User: How can a small protein grip a site where greasy side chains lie among charged and polar ones, many of them on loops? The target is the cupin fold metalloprotein WbuC N-terminal domain-containing protein from Enterobacterales, and the design is an 83-residue minibinder.

Target sequence: MLIFDDNFKKELYEKAEKSVRRRAHHNIHRNILEPVQRLAIALLKGTYIPPHKHTLEKQWEFFHIIEGDLKFVTFSDSGQITQSLSIGKSGNIFAIQIPPNIIHSLLCLSERAMIFEWKEGPFNLEQAKCFLPWTIPEGDPRVPEIVKMLELAKPGDYINKLN

Starting binder: SPAEATHKQFLIVLIFFAKKTLTKEELKELKENVDKAKKIQEGKSSAKLILYLKDTLSDPNNPDISPSVKKFFVDNFNRYFMT

Computed backbone of the complex, before any changes:
């Protein structure tokens, strides 16, 4: 039996605070072969999750907001923002399920946030997560500007037209 | 392919964060293992290269990999691919 309590949250946030990436993951699944992959994610403001999609056929992905406020953003193949949703405790959206091939990202709007994530497994690296050609990778010097732009993003905006 | 580009970018991102996180000695250890893997997996898919690295660097019984480099690799693999 696994119990997730305030001490679990505290420890995961501490890991996120020590990380250059400003987020931390805890795998709840025992191995990548499990039919349902499960994680807890602590996010701090300024963390960058590059826009990506999952190409494994039928792989649904489910996000449950435990606390804090996040922005969920979806993109067209060309990098145009198609949806921008405020999710979390300050609004009425506390969970999202997405089908495969939806290009998406999450932004931390509050100082910190925590989510649980479920997705269909098993993990398959050859059919797994894809970044788009226009995706700016983690560690790029432009990331702080991109994070700020995504925080303000509205449908119709283009992530790649910062210049 | 989009998957291949994602796999190659993982190695670039891994080294970038390694420079910010690991000691000079640990970074050298990581780079040497990546270079060895690239040579061994030459001509094979990018997925085979990354799986080879995961298997060799995350092996608890591998005496040639320091615990800190092993932990760093596993944490970054999970952050990159498990979201």
């Amino acid at each position: 039996m696994l119990i997730f309590d305030d001490n679990f949250k505290k420890e995961l946030y501490e890991k996120a605070e020590k990380s250059v990436r400003r987020r931390a993951h805890h795998n709840i699944h025992r191995n990548i072969l499990e039919p349902v992959q499960r994680l807890a994610i602590a996010l701090l403001k300024g963390t960058y999750i590059p826009p990506h999609k999952h190409t494994l056929e039928k792989q649904w992905e489910f996000f449950h907001i435990i606390e804090g406020d996040l922005k969920f953003v979806t993109f067209s193949d060309s990098g145009q923002i198609t949806q921008s949703l405020s999710i979390g405790k300050s609004g009425n959206i506390f969970a999202i399920q997405i089908p495969p091939n939806i290009i998406h990202s999450l932004l931390c709007l509050s100082e910190r946030a925590m989510i649980f994530e479920w997705k269909e497994g098993p993990f398959n690296l050859e059919q797994a997560k894809c970044f788009l050609p226009w995706t700016i990778p983690e560690g790029d010097p432009r990331v702080p500007e991109i994070v700020k732009m995504l925080e303000l993003a509205k449908p119709g905006d283009y992530i790649n037209k910062l210049n | 392919s989009p998957a291949e580009a994602t796999h190659k970018q993982f190695l670039i991102v891994l080294i970038f964060f390694a420079k910010k996180t690991l000691t000079k000695e640990e970074l050298k250890e990581l780079k040497e293992n990546v270079d060895k893997a690239k040579k061994i997996q030459e001509g094979k898919s990018s997925a085979k290269l990354i799986l080879y690295l995961k298997d060799t660097l995350s092996d608890p019984n591998n005496p040639d990999i320091s615990p800190s480099v092993k932990k760093f690799f596993v944490d970054n693999f999970n952050r990159y691919f498990m979201t």

Expert: It has to cover nonpolar surface while giving partners to the polar groups it shields from water. All structures and binding changes here are computational predictions, not experimental observations.

At the start, the binder's helix 1 lies against target V20, R21, L125, E126, F131 and P137 through G139. Helix 3 meets target I32, L125 and E126, while helix 4 and the tail reach target R21, H25, Q37 and F123. Each step mutates the template, meaning the best binder so far.

User: With V13->I, F17->W and L51->Y, does the binder become less sticky toward the target?

Expert: Yes, it is predicted to be less sticky, so the template stays. Binder F17 originally rests on target V20, R21 and E138, binder V13 grazes that area, and binder L51 meets target L125. The variant has no reliable modelled placement. All three replacements are larger, so crowding is plausible, but none can be singled out.

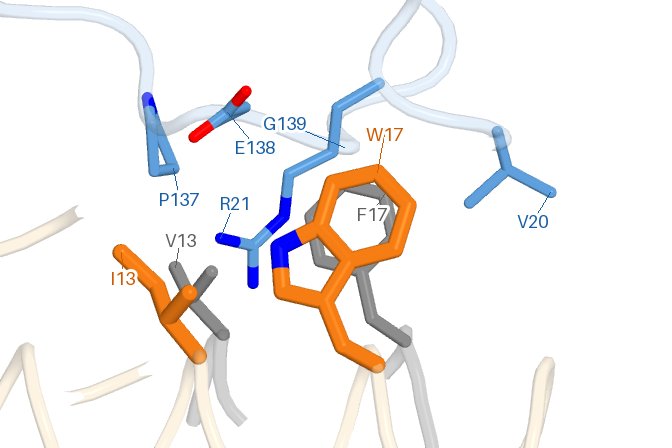
F17->W and V13->I near target V20, R21 and E138, with old side chains gray, new ones orange and target residues blue. These views use one predicted model apiece and draw its polar contacts as dashes; the text counts only contacts that most of the models share.

User: True or false: I12->R, N78->T and M82->Y together would outperform the template.

Expert: True, the predictions favor them, and all three enter the template. On helix 4, T78 sits against target H25 and hydrogen-bonds to N27, both of which the asparagine only brushed. In the tail, Y82 keeps methionine's contacts with target Q37 and F123, adds H29 and L39, and hydrogen-bonds to Q37. Its backbone bond moves from target K119 to K129.

Both new side chains combine nonpolar surface with a hydroxyl, which may suit this mixed patch. Binder position 12 has no lasting contact either way, though the credit cannot be divided.

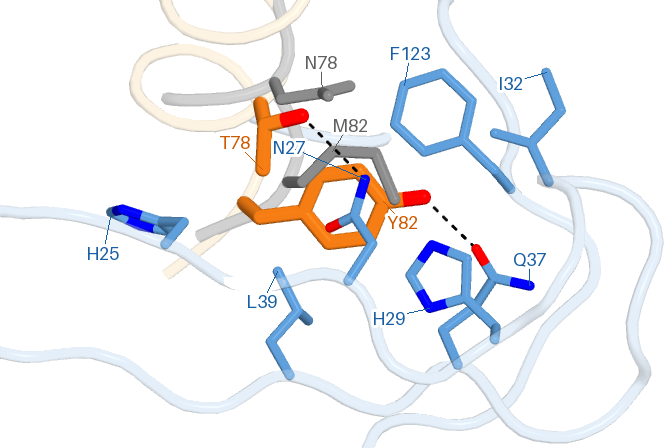
M82->Y and N78->T with target H25, N27, H29, Q37, L39 and F123.

User: Is H7->Y with K54->W and T83->V an upgrade?

Expert: No, it's a predicted sideways move, and it is not kept. Binder Y7 adds a hydrogen bond to the backbone of target E126, while binder W54 leans on target I32 as lysine did. At the binder's tip, V83 still touches target I41 and I49 but lacks the hydroxyl that bonded to H25 and E117. Gains and losses may cancel.

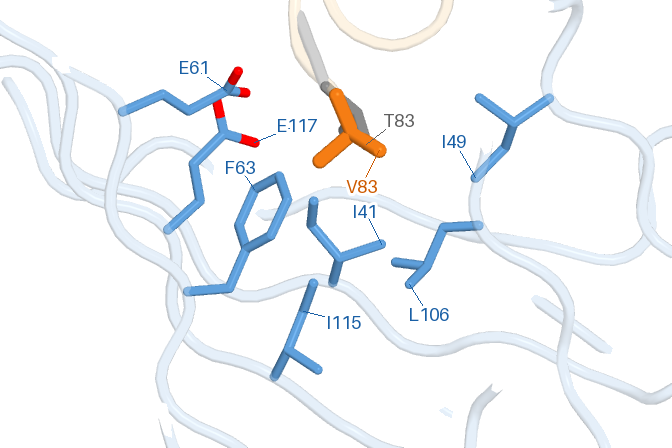
T83->V among target I41, I49, F63 and E117.

User: With F16->I and F17->E, is binding tightened or loosened?

Expert: Loosened, by the look of the model, so the template stands. Binder E17 gains a salt bridge to target R21 and a hydrogen bond to S19, but gives up the ring's packing against R21 and E138. Binder I16 leaves target G139, and binder N76 loses its hold on target R21. The new polar bonds apparently fail to repay these losses.

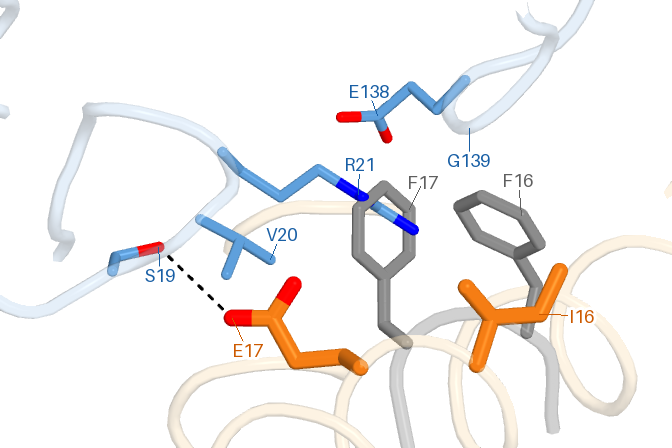
F17->E and F16->I beside target S19, V20, R21, E138 and G139.

User: Should F17->L with T83->K be considered a gain-of-binding variant?

Expert: No, it is predicted to lose a great deal of binding and is dropped. No dependable pose emerges. Leucine removes the ring lying against target V20, R21 and E138, and lysine brings a long, charged chain to where threonine meets target I41, I49 and F63. Either could hurt.

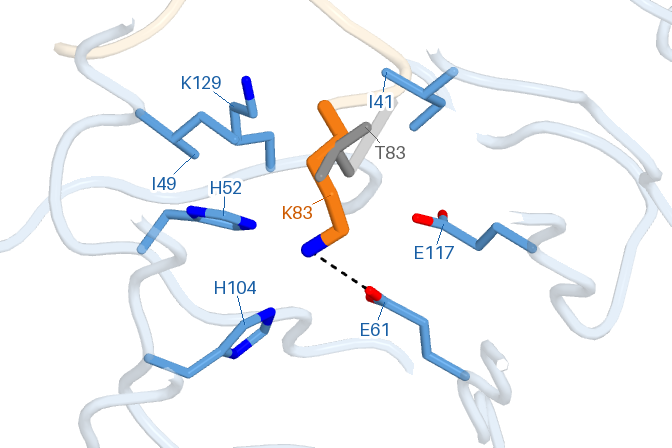
T83->K with target I41, I49, H52, H104 and E117.

User: Do T6->W, A47->L and T83->Q make the binder less sticky?

Expert: Yes, far less sticky in the prediction, and none is retained. In the template, binder T6 touches target F131, binder A47 sits against target L125 and E126, and binder T83 tucks beside target I41 and I49. Larger side chains may overfill these spots, but the modelled complex is too uncertain to show that.

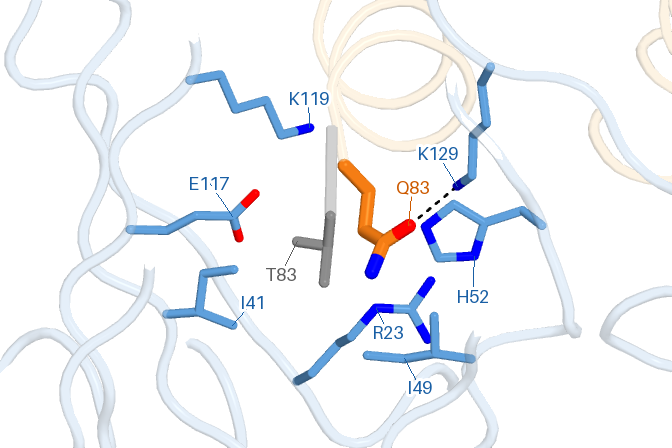
T83->Q near target I41, I49, H52 and E117.

User: True or false: F17->I alone would outperform the template.

Expert: False, it is expected to underperform badly, and F17 stays. The model cannot place this binder with confidence. Isoleucine is hydrophobic too, so greasiness alone seems insufficient against target V20, R21 and E138. A branched chain probably cannot reproduce the flat face of the ring.

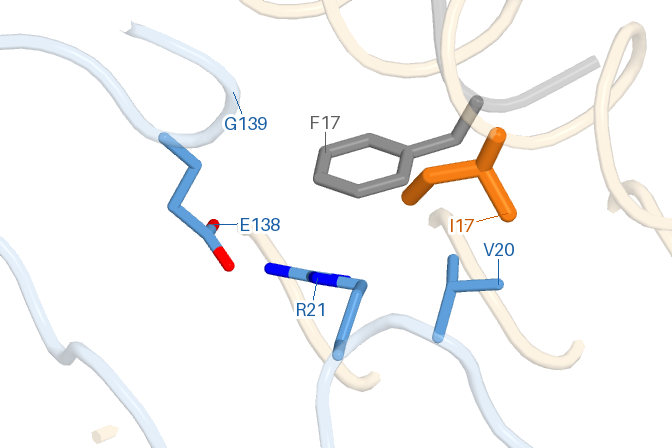
F17->I beside target V20, R21, E138 and G139.

User: Is F16->I by itself an upgrade?

Expert: No, it's a sideways move in the model, so F16 remains. Isoleucine only skims target G139, where the binder's F16 rested, but binder F17 picks up that contact. This tolerance suggests that F17->E was the main liability when the two mutations came together.

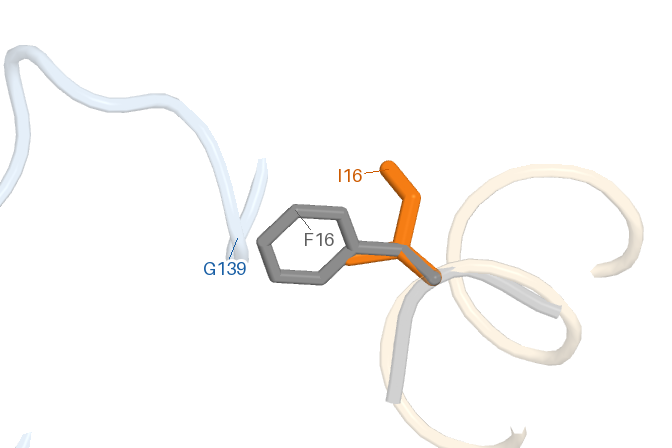
F16->I next to target G139.

User: Does F17->L alone tighten or loosen binding?

Expert: It loosens predicted binding sharply and is discarded. Again there is no trustworthy pose. Leucine, like isoleucine, seems unable to replace the ring against target V20, R21 and E138. Since this mutation suffices for a large loss, its earlier pairing says little about T83->K.

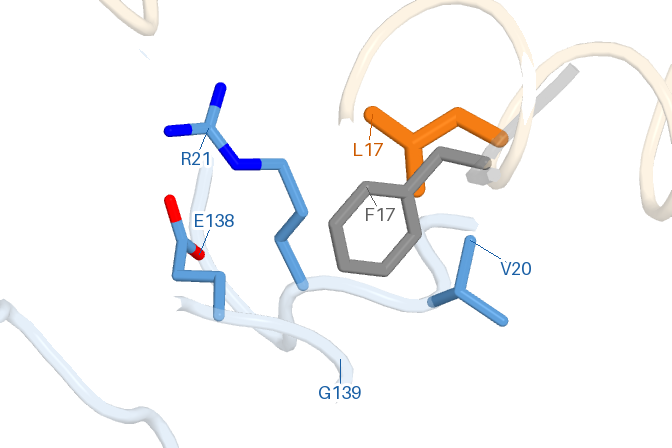
F17->L with target V20, R21, E138 and G139.

User: Should R79->E count as a gain-of-binding mutation?

Expert: Yes, the computed gain is large, and E79 joins the template. On helix 4, the binder's R79 lay against target R21 and H25, putting two positive side chains together. Glutamate keeps that packing and forms a salt bridge with target R21, while its backbone bonds to target R23. Turning repulsion into attraction is the likely reason. Elsewhere, binder D75 gains a salt bridge to target K15, and binder V13 settles against target E138.

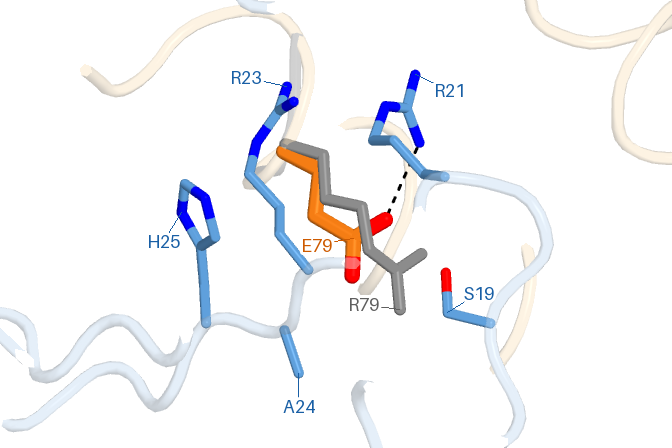
R79->E near target R21, R23 and H25.

User: With F17->Q, N76->W and T83->W, does the binder become less sticky?

Expert: Yes, much less sticky as modelled, so the template holds. Binder Q17 loses the contact with target E138, and binder W76 forfeits asparagine's hydrogen bond to target R21. Binder W83 reaches target I41, L106, I115 and E117, yet binder H7 comes off target L125. A well-filled pocket evidently need not mean a better interface overall.

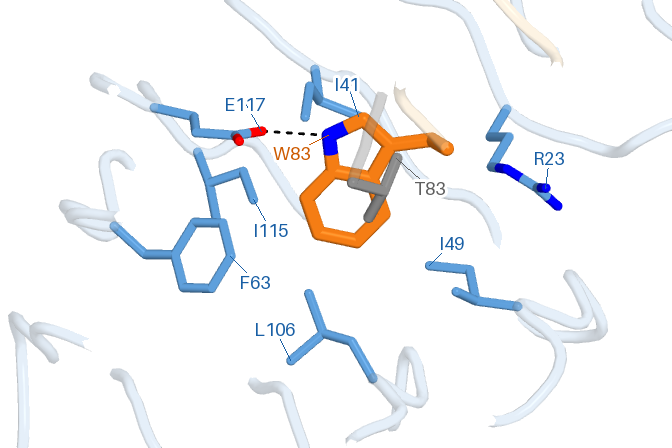
T83->W among target I41, I49, L106, I115 and E117.

User: True or false: T6->V with F17->Y would outperform the template.

Expert: True, it is predicted to bind better, and both mutations carry forward. Binder Y17 preserves the ring's contacts with target V20, R21 and E138 and adds a hydrogen bond to E138. Binder V6 gives up a bond to the backbone of target F131 but lies against both F131 and K129. Keeping the ring while adding a hydroxyl is a plausible benefit, although valine may contribute too.

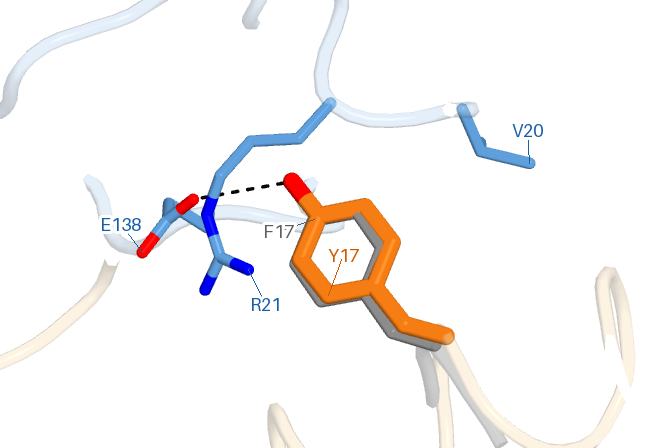
F17->Y with target V20, R21 and E138.

User: Is D75->Y with Y80->W an upgrade?

Expert: No, it's a steep predicted downgrade and is set aside. Binder Y75 trades the salt bridge with target K15 for contacts with S19 and the R23 backbone. Binder W80 meets target K129 and F131 much as tyrosine did, while binder V13, K20 and A47 each lose a contact. The missing charge pair may matter, as may the added bulk.

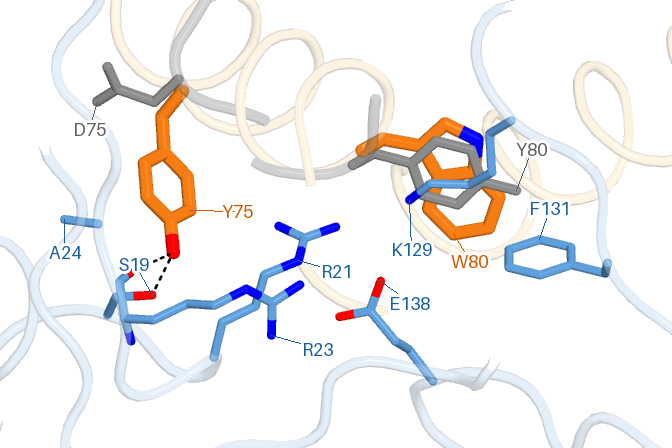
Y80->W and D75->Y near target S19, R23, K129 and F131.

User: With F16->P and Y80->F, is binding tightened or loosened?

Expert: Greatly loosened, the model suggests, and neither is kept. Binder P16 still touches target G139, but the whole binder shifts. Its F80 loses target K129 and F131, and its H7 no longer bonds to the backbone of target L125. Proline lacks the backbone NH that a helix uses for hydrogen bonding, so it may distort helix 1.

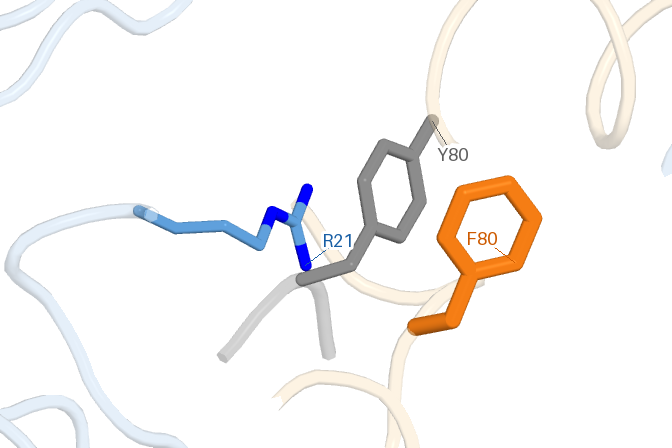
Y80->F near target R21, with the old binder laid onto the new pose.

User: Should Q9->E be considered a gain-of-binding mutation?

Expert: No, predicted binding is about unchanged, and Q9 stays. Glutamine on helix 1 rests on target F131 and P137, whereas glutamate only grazes them and E138. Binder R12 gains a bond to the backbone of target E138, while binder K20 leaves target V20. These small changes may balance.

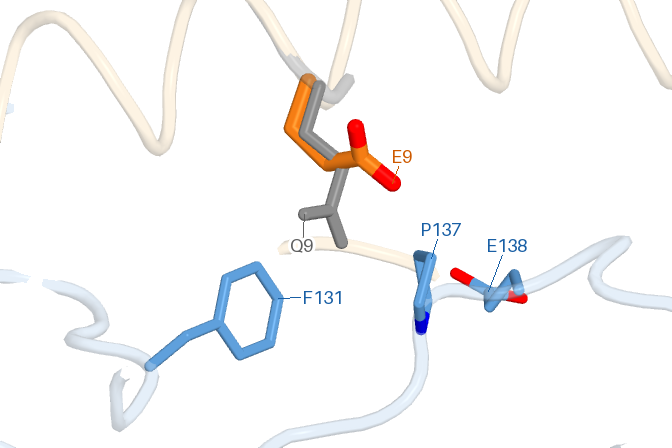
Q9->E beside target F131, P137 and E138.

User: Does Y80->F alone make the binder less sticky?

Expert: No, it is computed to be about equally sticky, and the template keeps Y80. Phenylalanine retains both the packing on target F131 and the backbone bond to target K129, so the hydroxyl looks dispensable. That points to F16->P as the likely source of the earlier loss.

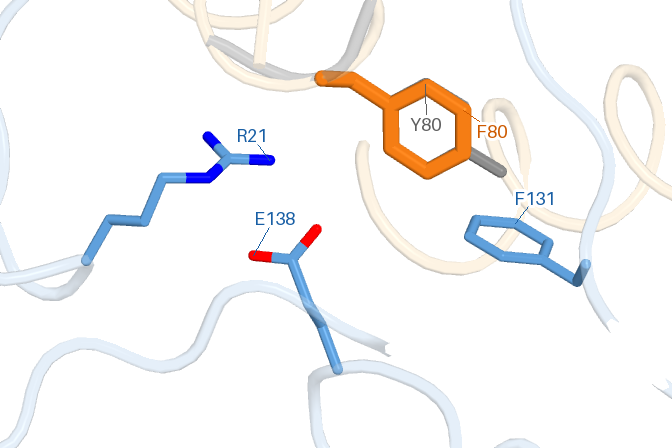
Y80->F with target R21, F131 and E138.

User: True or false: T21->R, E79->M and Y82->F together would outperform the template.

Expert: False, they are predicted to fall far short, so the template is unchanged. The binder's new R21 reaches target V20 and the K18 backbone. However, binder M79 cannot form the salt bridge to target R21, binder F82 loses target Q37 and L39, and binder D75 parts from target K15. Losing these polar links probably matters, though no mutation is isolated.

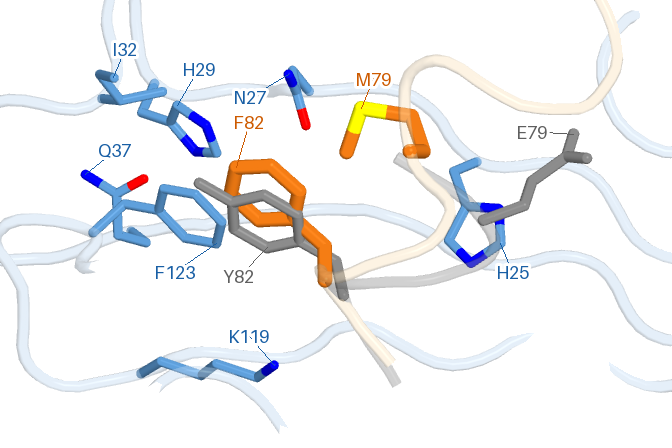
Y82->F and E79->M among target H25, N27, H29, Q37 and F123.

User: Which design comes out best overall?

Expert: The one carrying T6->V, I12->R, F17->Y, N78->T, R79->E and M82->Y. It is predicted to bind far better than the starting design, with a confidently modelled interface.

Final binder: SPAEAVHKQFLRVLIFYAKKTLTKEELKELKENVDKAKKIQEGKSSAKLILYLKDTLSDPNNPDISPSVKKFFVDNFTEYFYT

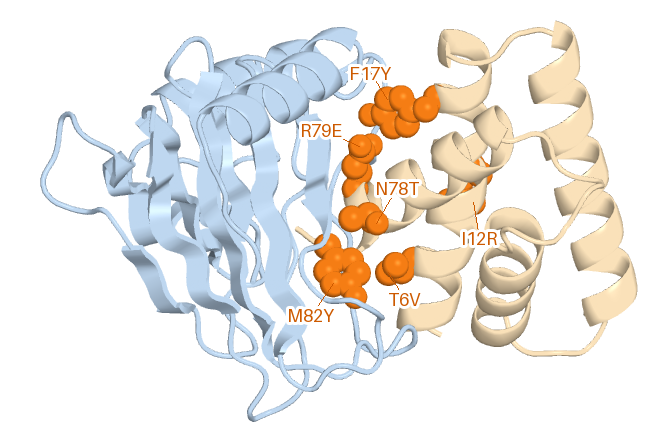
The whole final complex, with the target pale blue, the binder pale orange and side chains that differ from the start as orange spheres.

User: What does this target want from a binder?

Expert: The predictions most clearly favor a negative charge at binder position 79, facing target R21, and phenylalanine or tyrosine at position 17, against target V20, R21 and E138. With less certainty, because the mutations came in groups, they favor binder D75 opposite target K15 and hydroxyl-bearing side chains at 78 and 82, bonding to target N27 and Q37.

Nonpolar packing supports these contacts. Binder A47, I50, L51, F77 and F81 cover target L125 and F123, while binder V6 and either tyrosine or phenylalanine at 80 cover target F131. The contacts of binder T83 vary between models, so its needs remain unclear.

The predictions disfavor leucine or isoleucine at binder position 17, arginine at 79 and probably proline within helix 1. They also give no reward for enlarging several interface residues at once, and lean toward keeping existing packing while adding a matched polar partner.